# Fitting a helical minibinder to a tail terminator sheet

An exposed sheet that mixes greasy, polar and charged side chains poses a chemical problem: a binder must cover the hydrophobic groups while replacing the water it strips from the polar ones. The site on the tail terminator from Micromonosporaceae was such a surface, made of several strands and an adjoining loop.

Target sequence: MIGDGWTSRLVVGCAEHLQAAGVGVWRPGGSYTADEVAIVMLDIPARPDRLITLAPYVVASPPGMADVTQGLQIRVRGTTDPRAAADIGDAIFDLLDSAEGLTWGGIPVVQVWRQSYTSLGRDSASRWEISHNYYVQAMRPTPNRTD

Starting minibinder, 71 residues: SLQEAINDLIFGLEGAISEYPENAERFRELYEKVVKFGVEHYGEDEMTEEAEEFLEEILEEMVEVLKEALQ

Folding the sequences together gives this model.
Amino acid sequence: MIGDGWTSRLVVGCAEHLQAAGVGVWRPGGSYTADEVAIVMLDIPARPDRLITLAPYVVASPPGMADVTQGLQIRVRGTTDPRAAADIGDAIFDLLDSAEGLTWGGIPVVQVWRQSYTSLGRDSASRWEISHNYYVQAMRPTPNRTD
Amino acid sequence: SLQEAINDLIFGLEGAISEYPENAERFRELYEKVVKFGVEHYGEDEMTEEAEEFLEEILEEMVEVLKEALQ
């Protein structure tokens, strides 16, 4: 079943959390208007201008432990005005950094913090981009991960 | 593993883009290639010959751009 995996549920849970806070719109399989801030997983569509791309990666998954640290790159594209991407990034940071006791996709998220921030300059359409890298301490119990 | 190598490159290129604004366009071109490769190979751990050649080419280009940036 597509989307039922732990990583998919965590990323979608984050996307829904951002949407619930009014940061952007998560509409998988749908279309976005030019006025929306689109939240997508992995993809980098040409439109709309304002975009939040979520990309998971592994940070720490000690063998046998249910407690893992999941990396989450949150790449932000704005408009030609650099304040557009900065404002979106600040909204994400205000929501996620130092957050504790969340539930994303039914997954207990112990805490979230921004590990790094990087300005990526402009893309080919002169839209400003930034990258936030968040570490997500979350629970991933399996038959082989039991602490 | 392949995923660790890709992640190392992504973070290294992000740092280079930020630190060397005069060379950022060239570093950004490399960054986009690595990001695309990472999406295409998401979750794969095997360091295939194709992956090794790709990563070596990226590293060689990064060194070339860094040499120019440090002049």

All structures and binding outcomes here were computed predictions, and none was measured experimentally. Each variant was compared with the baseline, meaning the best design up to that point. Changes always refer to the binder.

## The two helices and the loop after helix 2

The first variant combined S18R, Y31W and Y42M, and predicted affinity decreased sharply. In the starting binder, Tyr31 on helix 2 hydrogen-bonded to target Gln73 and rested against target Leu120. Binder Ser18 on helix 1 only grazed target Thr118, as did the loop residue Tyr42 with target Thr7 and Pro56. The variant could not be placed reliably on the target. Losing the Tyr31 hydroxyl may have mattered, but the three effects could not be separated.

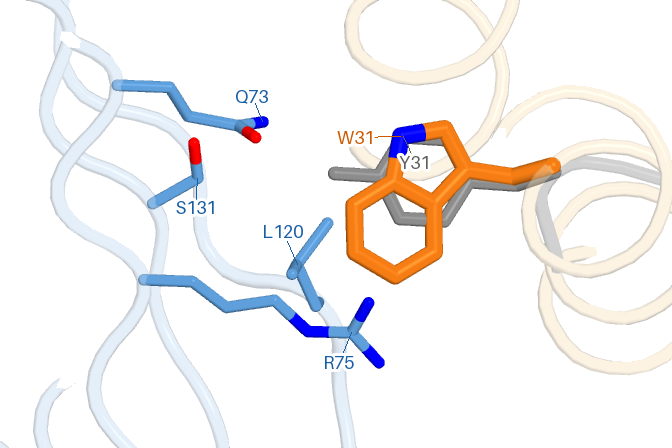
Y31W laid onto the earlier pose, with the old side chain gray, the new one orange, and target Gln73, Arg75, Leu120 and Ser131 blue. Each close-up shows one of several predicted models, with close polar atoms joined by dashes; the text goes by what most predictions agree on, which may be fewer bonds.

Y42I alone was far inferior by the score. No dependable binding arrangement emerged, a loss that the tyrosine's faint contacts with target Thr7 and Pro56 did not explain. Possibly a beta-branched residue suited the binder's loop poorly.

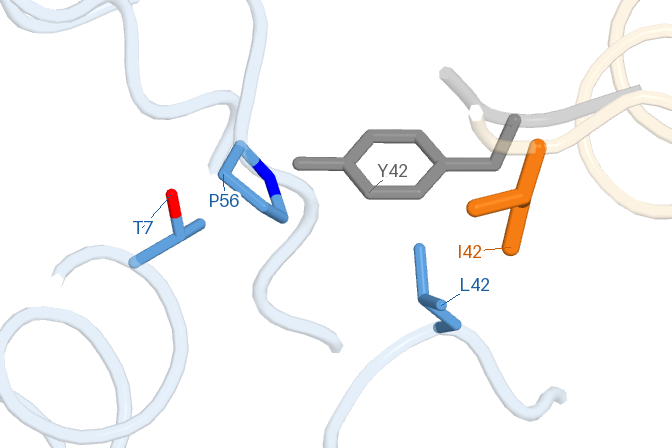
Y42I laid onto the earlier pose, near target Thr7, Leu42 and Pro56.

## Helix 2 along the target's strands and loop

With V35L, predicted binding was improved. Binder Val35 had scarcely reached target Arg75, whereas leucine lay against both Arg75 and Ile44 of the target. Its extra carbon probably bridged a gap to these side chains. Binder Glu14 also gained contact with target Leu120, and binder Val39 with target Leu42. Binder Tyr31 lost its hydrogen bond to target Gln73, while binder Glu32 no longer sat close to the like-charged target Glu129. V35L was carried forward.

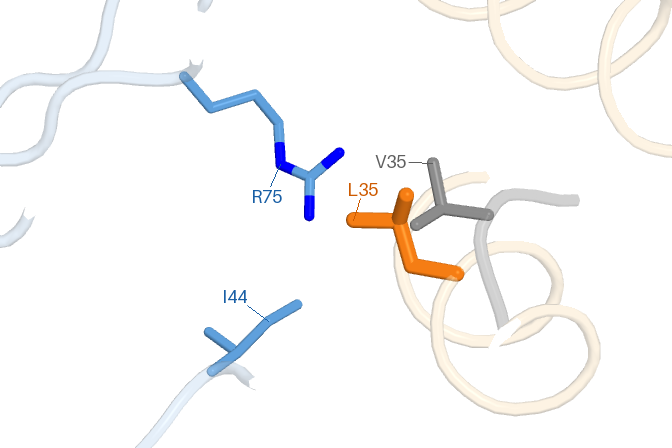
V35L beside target Ile44 and Arg75.

R28L was predicted to destabilize the complex severely. Binder Arg28 had formed a salt bridge with target Glu129, hydrogen-bonded to the target backbone at Leu120 and Arg122, and leaned on target Arg122 and Asp123. Leucine offered neither charge nor side-chain donors, a likely reason that no convincing complex formed.

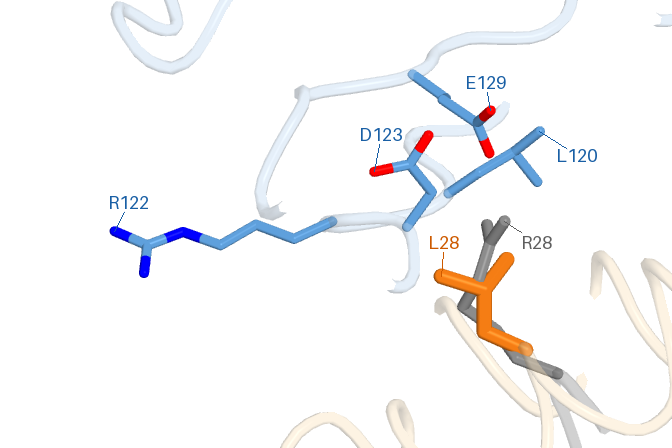
R28L among target Leu120, Arg122, Asp123 and Glu129.

V39I decreased predicted affinity. Isoleucine kept the valine's contact with target Leu42 and added target Ile44, but binder Glu32 again came close to target Glu129. Repulsion between those carboxylates may have offset the added packing, though the contacts did not establish a cause. Valine stayed in the baseline.

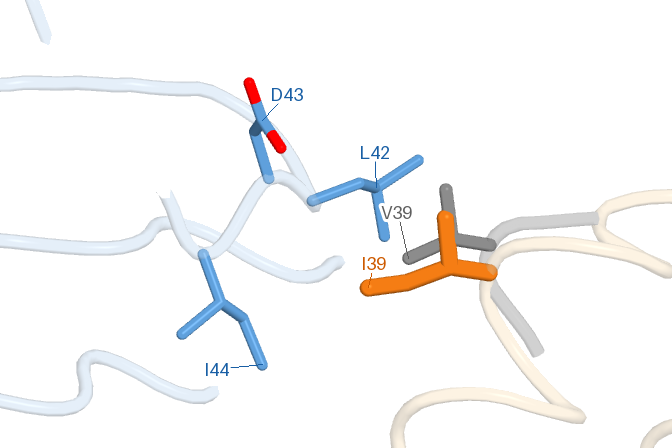
V39I facing target Leu42, Asp43 and Ile44.

## Helix 1 over the sheet

For F11Y, predicted binding was greatly reduced. Binder Phe11 had packed against target Tyr57, and adding a single hydroxyl left the binder's placement uncertain. That hydroxyl may have been crowded, or buried without a suitable partner.

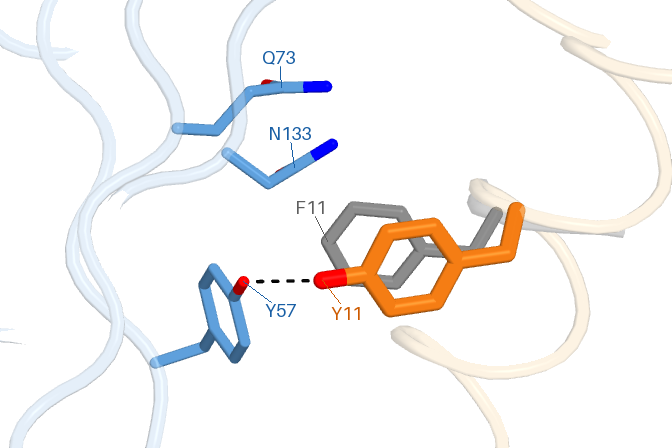
F11Y with target Tyr57, Gln73 and Asn133.

E14I was expected to hurt binding badly. Binder Glu14 had accepted hydrogen bonds from target Gln73 and Ser131 while touching target Leu120. Isoleucine gave no reliable pose, plausibly because it would have covered those polar groups without satisfying them.

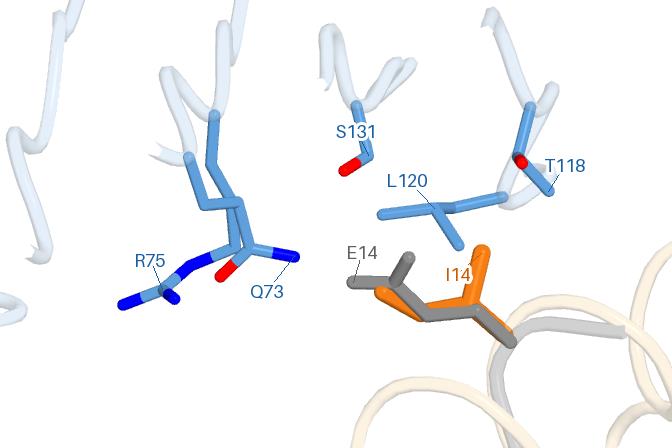
E14I laid onto the earlier pose, with target Gln73, Arg75, Thr118, Leu120 and Ser131.

N7L was inferior by the score. Both asparagine and leucine sat against target Tyr57, so the more hydrophobic residue found no new partner. The contacts did not explain the decline.

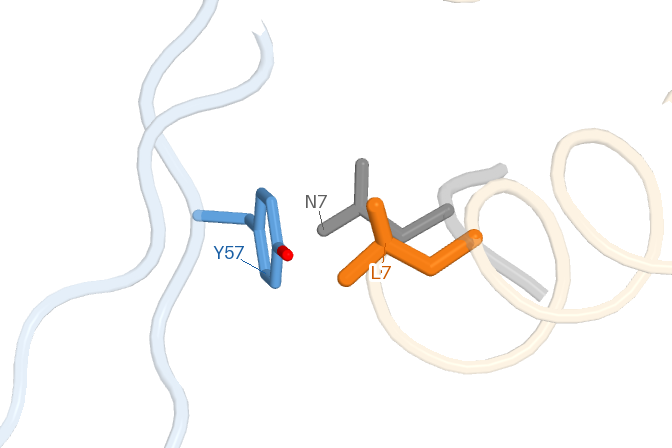
N7L next to target Tyr57.

After F11I, predicted affinity decreased steeply. The binder's ring against target Tyr57 was gone, and the complex was poorly defined. Together with F11Y, this suggested that the position favored a broad aromatic face without a hydroxyl at its tip.

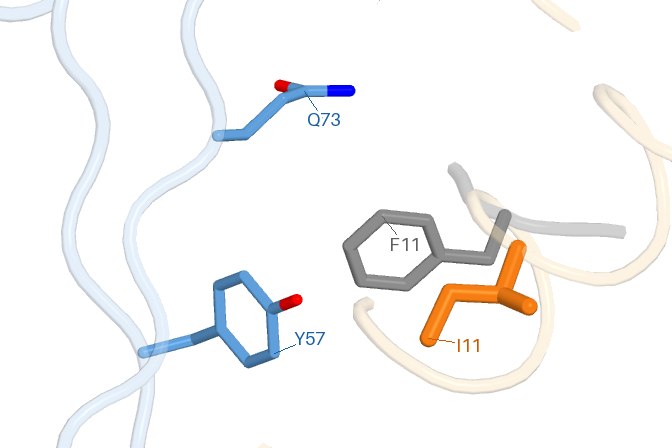
F11I near target Tyr57 and Gln73.

## Both helices around target Arg75, Thr118 and Leu120

Combining I10L, I17H and L35D greatly reduced predicted binding. In the baseline, binder Ile10 had brushed target Gln73, binder Ile17 had covered target Leu120, and binder Leu35 had met target Ile44 and Arg75. The variant found no settled position. Aspartate might have seemed a partner for the arginine, but it also removed a hydrophobic contact, and its share of the loss was not isolated.

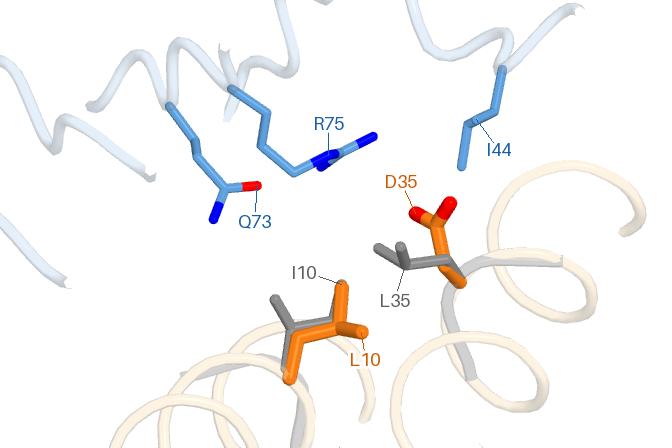
L35D and I10L laid onto the earlier pose, with target Ile44, Gln73 and Arg75.

A variant carrying N7R, R28Q and Y31N was far inferior by the score. It altered the binder's contact with target Tyr57, removed the charge paired with target Glu129, and took a ring away from target Leu120. Any of these could have contributed to its uncertain placement.

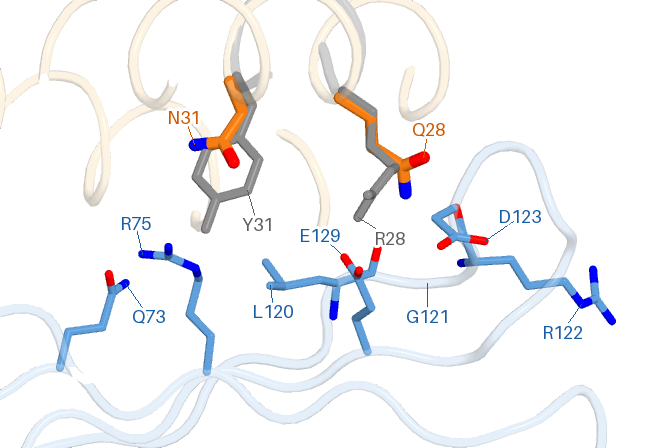
R28Q and Y31N laid onto the earlier pose, near target Gln73, Arg75, Leu120, Arg122 and Glu129.

Y31A on its own was predicted to destabilize the complex strongly. In this baseline, binder Tyr31 lay on target Leu120 without a hydrogen bond to target Gln73, yet trimming it to a methyl group left no credible pose. The ring's bulk therefore seemed to matter in its own right.

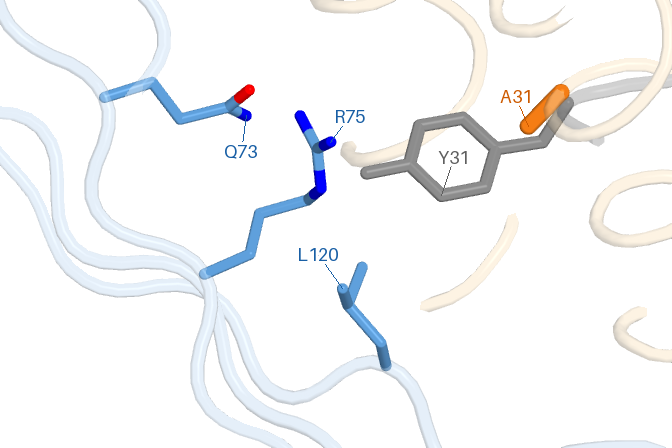
Y31A laid onto the earlier pose, with target Gln73, Arg75 and Leu120.

S18R increased predicted affinity. Binder Ser18 had only skimmed target Thr118 and Ser119, while arginine packed along Thr118 and hydrogen-bonded to it. A long side chain tipped with donors apparently suited that distance. Nearby, binder Glu14 gained a hydrogen bond to target Asn133 and binder Ile17 met target Thr118, both giving up contact with target Leu120. Binder Arg28 shifted its packing from target Arg122 to Leu120.

S18R joined V35L in the baseline. It had also been part of the first variant, which showed how a combination could conceal a useful change.

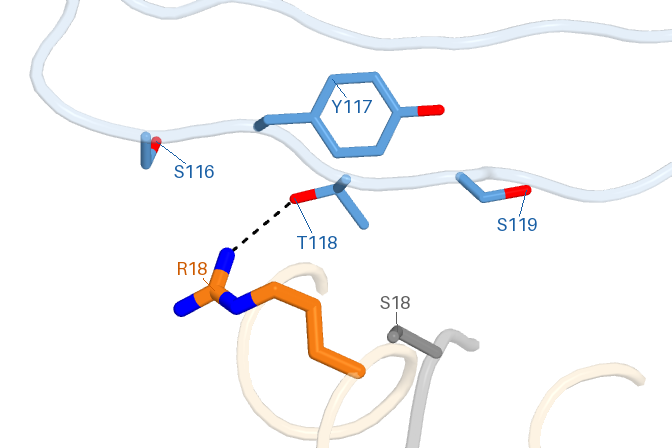
S18R beside target Ser116, Tyr117, Thr118 and Ser119.

Together, I17T, R28E and Y31H were expected to hurt binding severely. Binder Ile17 had rested on target Thr118, and binder Tyr31, still against target Leu120, had by now regained its bond to target Gln73. R28E put a negative charge where the binder had paired with target Glu129. Repulsion there was a plausible contributor to the ill-defined complex, though it was not tested alone.

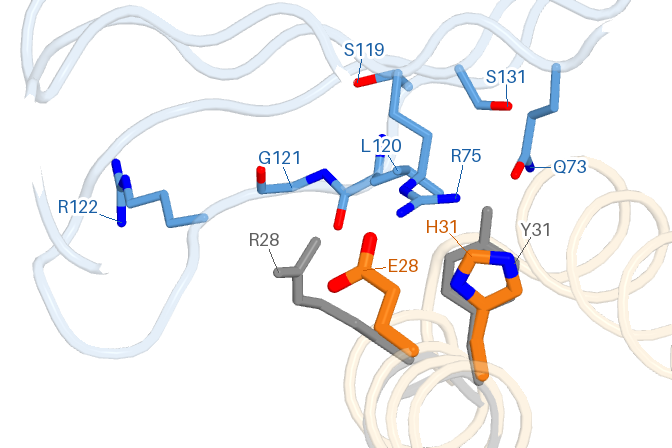
R28E and Y31H laid onto the earlier pose, near target Gln73, Arg75, Leu120 and Arg122.

With Y31Q, predicted binding was reduced by a wide margin. Glutamine could in principle have hydrogen-bonded to target Gln73, but it lacked the flat ring that had covered target Leu120, and no trustworthy pose resulted. As with alanine, lost packing was the likely cost.

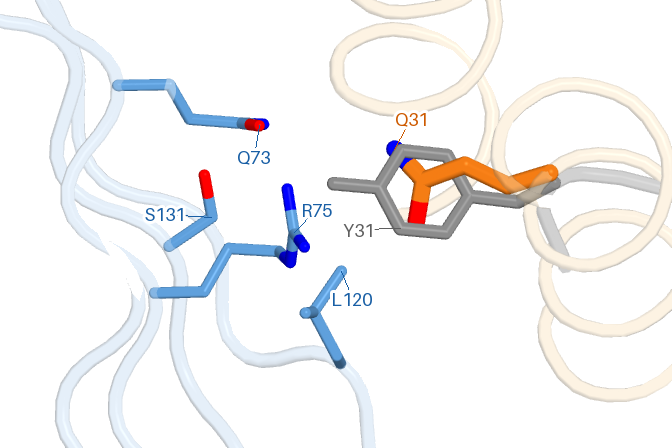
Y31Q laid onto the earlier pose, with target Gln73, Arg75, Leu120 and Ser131.

## The flank around target Leu42, Pro56 and Tyr57

Y42W left predicted binding essentially unchanged. Binder Tyr42 now lay against target Leu42, and tryptophan kept that contact while extending to target Pro56. The larger ring was accommodated without clear benefit, so the baseline kept tyrosine.

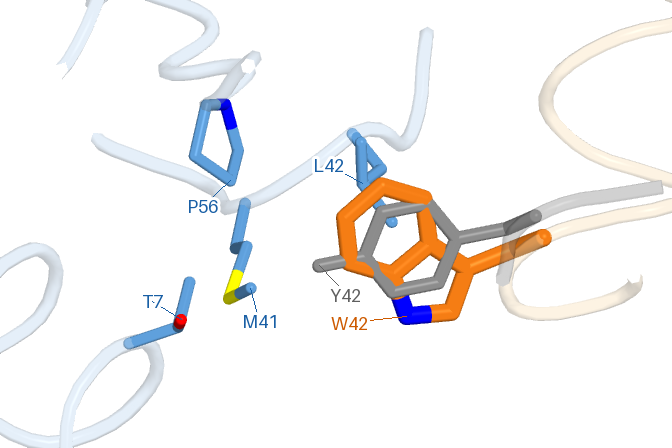
Y42W with target Thr7, Met41, Leu42 and Pro56.

When I17Y, L35E and Y42I were combined, predicted affinity decreased sharply. The replaced residues had touched target Thr118, Arg75 and Leu42, respectively, and the variant could not be positioned with confidence. Y42I had already been damaging alone in the starting design, so the result said little about the other two changes.

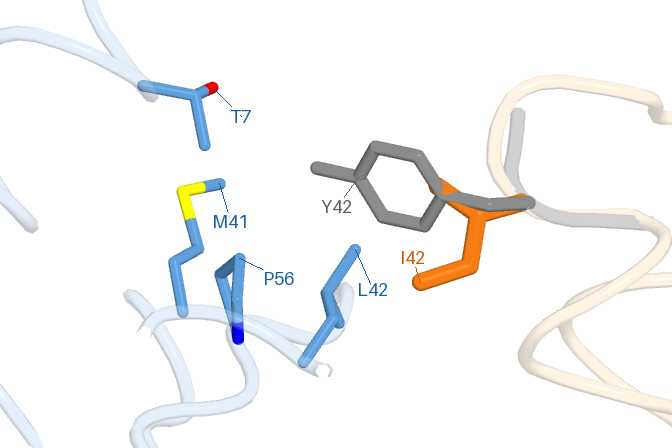
Y42I laid onto the earlier pose, with target Thr7, Met41, Leu42 and Pro56.

F11W was about level with the baseline by the score. Tryptophan preserved the packing against target Tyr57, hydrogen-bonded to it, and also reached target Gln115, Ser116, Asn133 and Tyr135. Its tolerance fitted a preference for an aromatic face and argued against size alone as the trouble with tyrosine. The added contacts brought no predicted gain, and binder Phe11 was retained.

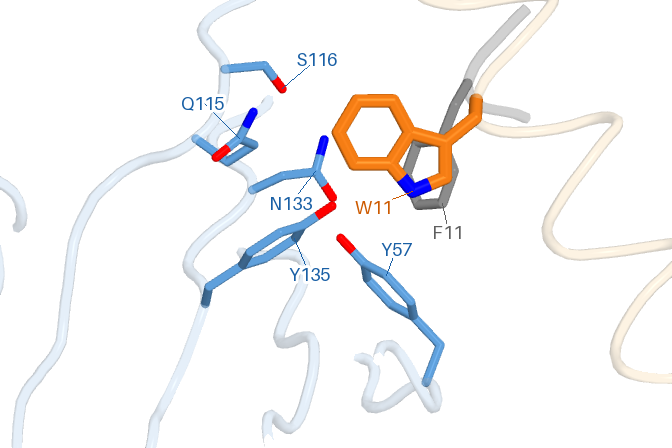
F11W among target Tyr57, Gln115, Ser116, Asn133 and Tyr135.

G38Q, V39I and Y42W together were predicted to stabilize the complex. Binder Gly38 had made no consistent contact, whereas glutamine rested on target Leu42. Binder Val39 had only grazed that leucine in this baseline, while isoleucine engaged both it and target Ile44. Binder Trp42 again spanned target Leu42 and Pro56. Farther away, binder Arg28 moved its packing from target Leu120 back to Arg122.

The three new side chains may have worked jointly to enclose target Leu42, and replacing glycine may have steadied the helix. Singly, V39I had been inferior on an earlier baseline and Y42W neutral, but G38Q was never tried alone, so no one change could take the credit. All three were kept.

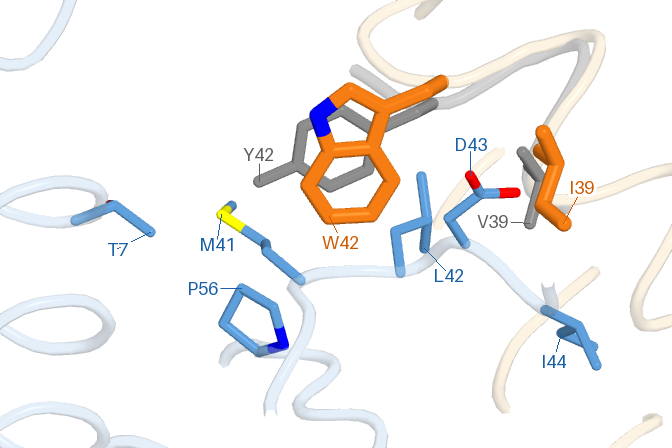
Y42W and V39I with target Thr7, Met41, Leu42, Asp43, Ile44 and Pro56.

## The whole interface

The best design carried S18R, V35L, G38Q, V39I and Y42W. It was far superior to the start by the score, and its interface was predicted with confidence.

Final sequence: SLQEAINDLIFGLEGAIREYPENAERFRELYEKVLKFQIEHWGEDEMTEEAEEFLEEILEEMVEVLKEALQ

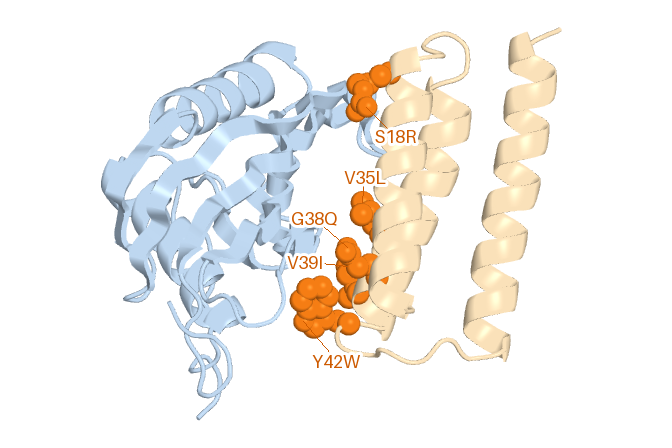
The final complex, with the target pale blue, the binder pale orange, and side chains that differ from the start as orange spheres.

The predictions favored a binder that answered the sheet's polar groups with specific partners. Binder Glu14 supplied a carboxylate to target Gln73, Ser131 and Asn133. Binder Arg28 paired with target Glu129 and bonded to the nearby backbone, and binder Arg18 reached target Thr118. Alongside these, aromatic rings were preferred: phenylalanine or tryptophan at binder position 11 against target Tyr57, and tyrosine at position 31 against target Leu120, Arg75 and Gln73.

Toward the target's hydrophobic Leu42 and Ile44, the predictions favored leucine at binder position 35 and the binder's Gln38, Ile39 and Trp42 as a set. They disfavored aliphatic replacements for binder Glu14 or Arg28, leucine at position 7, a ring hydroxyl at position 11, and loss of the ring at positions 11, 31 or 42. Acidic residues at position 35 appeared only in poorly scoring combinations, which made them suspect but unproven. Added contact alone did not reliably raise predicted affinity, and the gains came from extending the binder's reach while keeping its polar anchors and aromatic rings in place.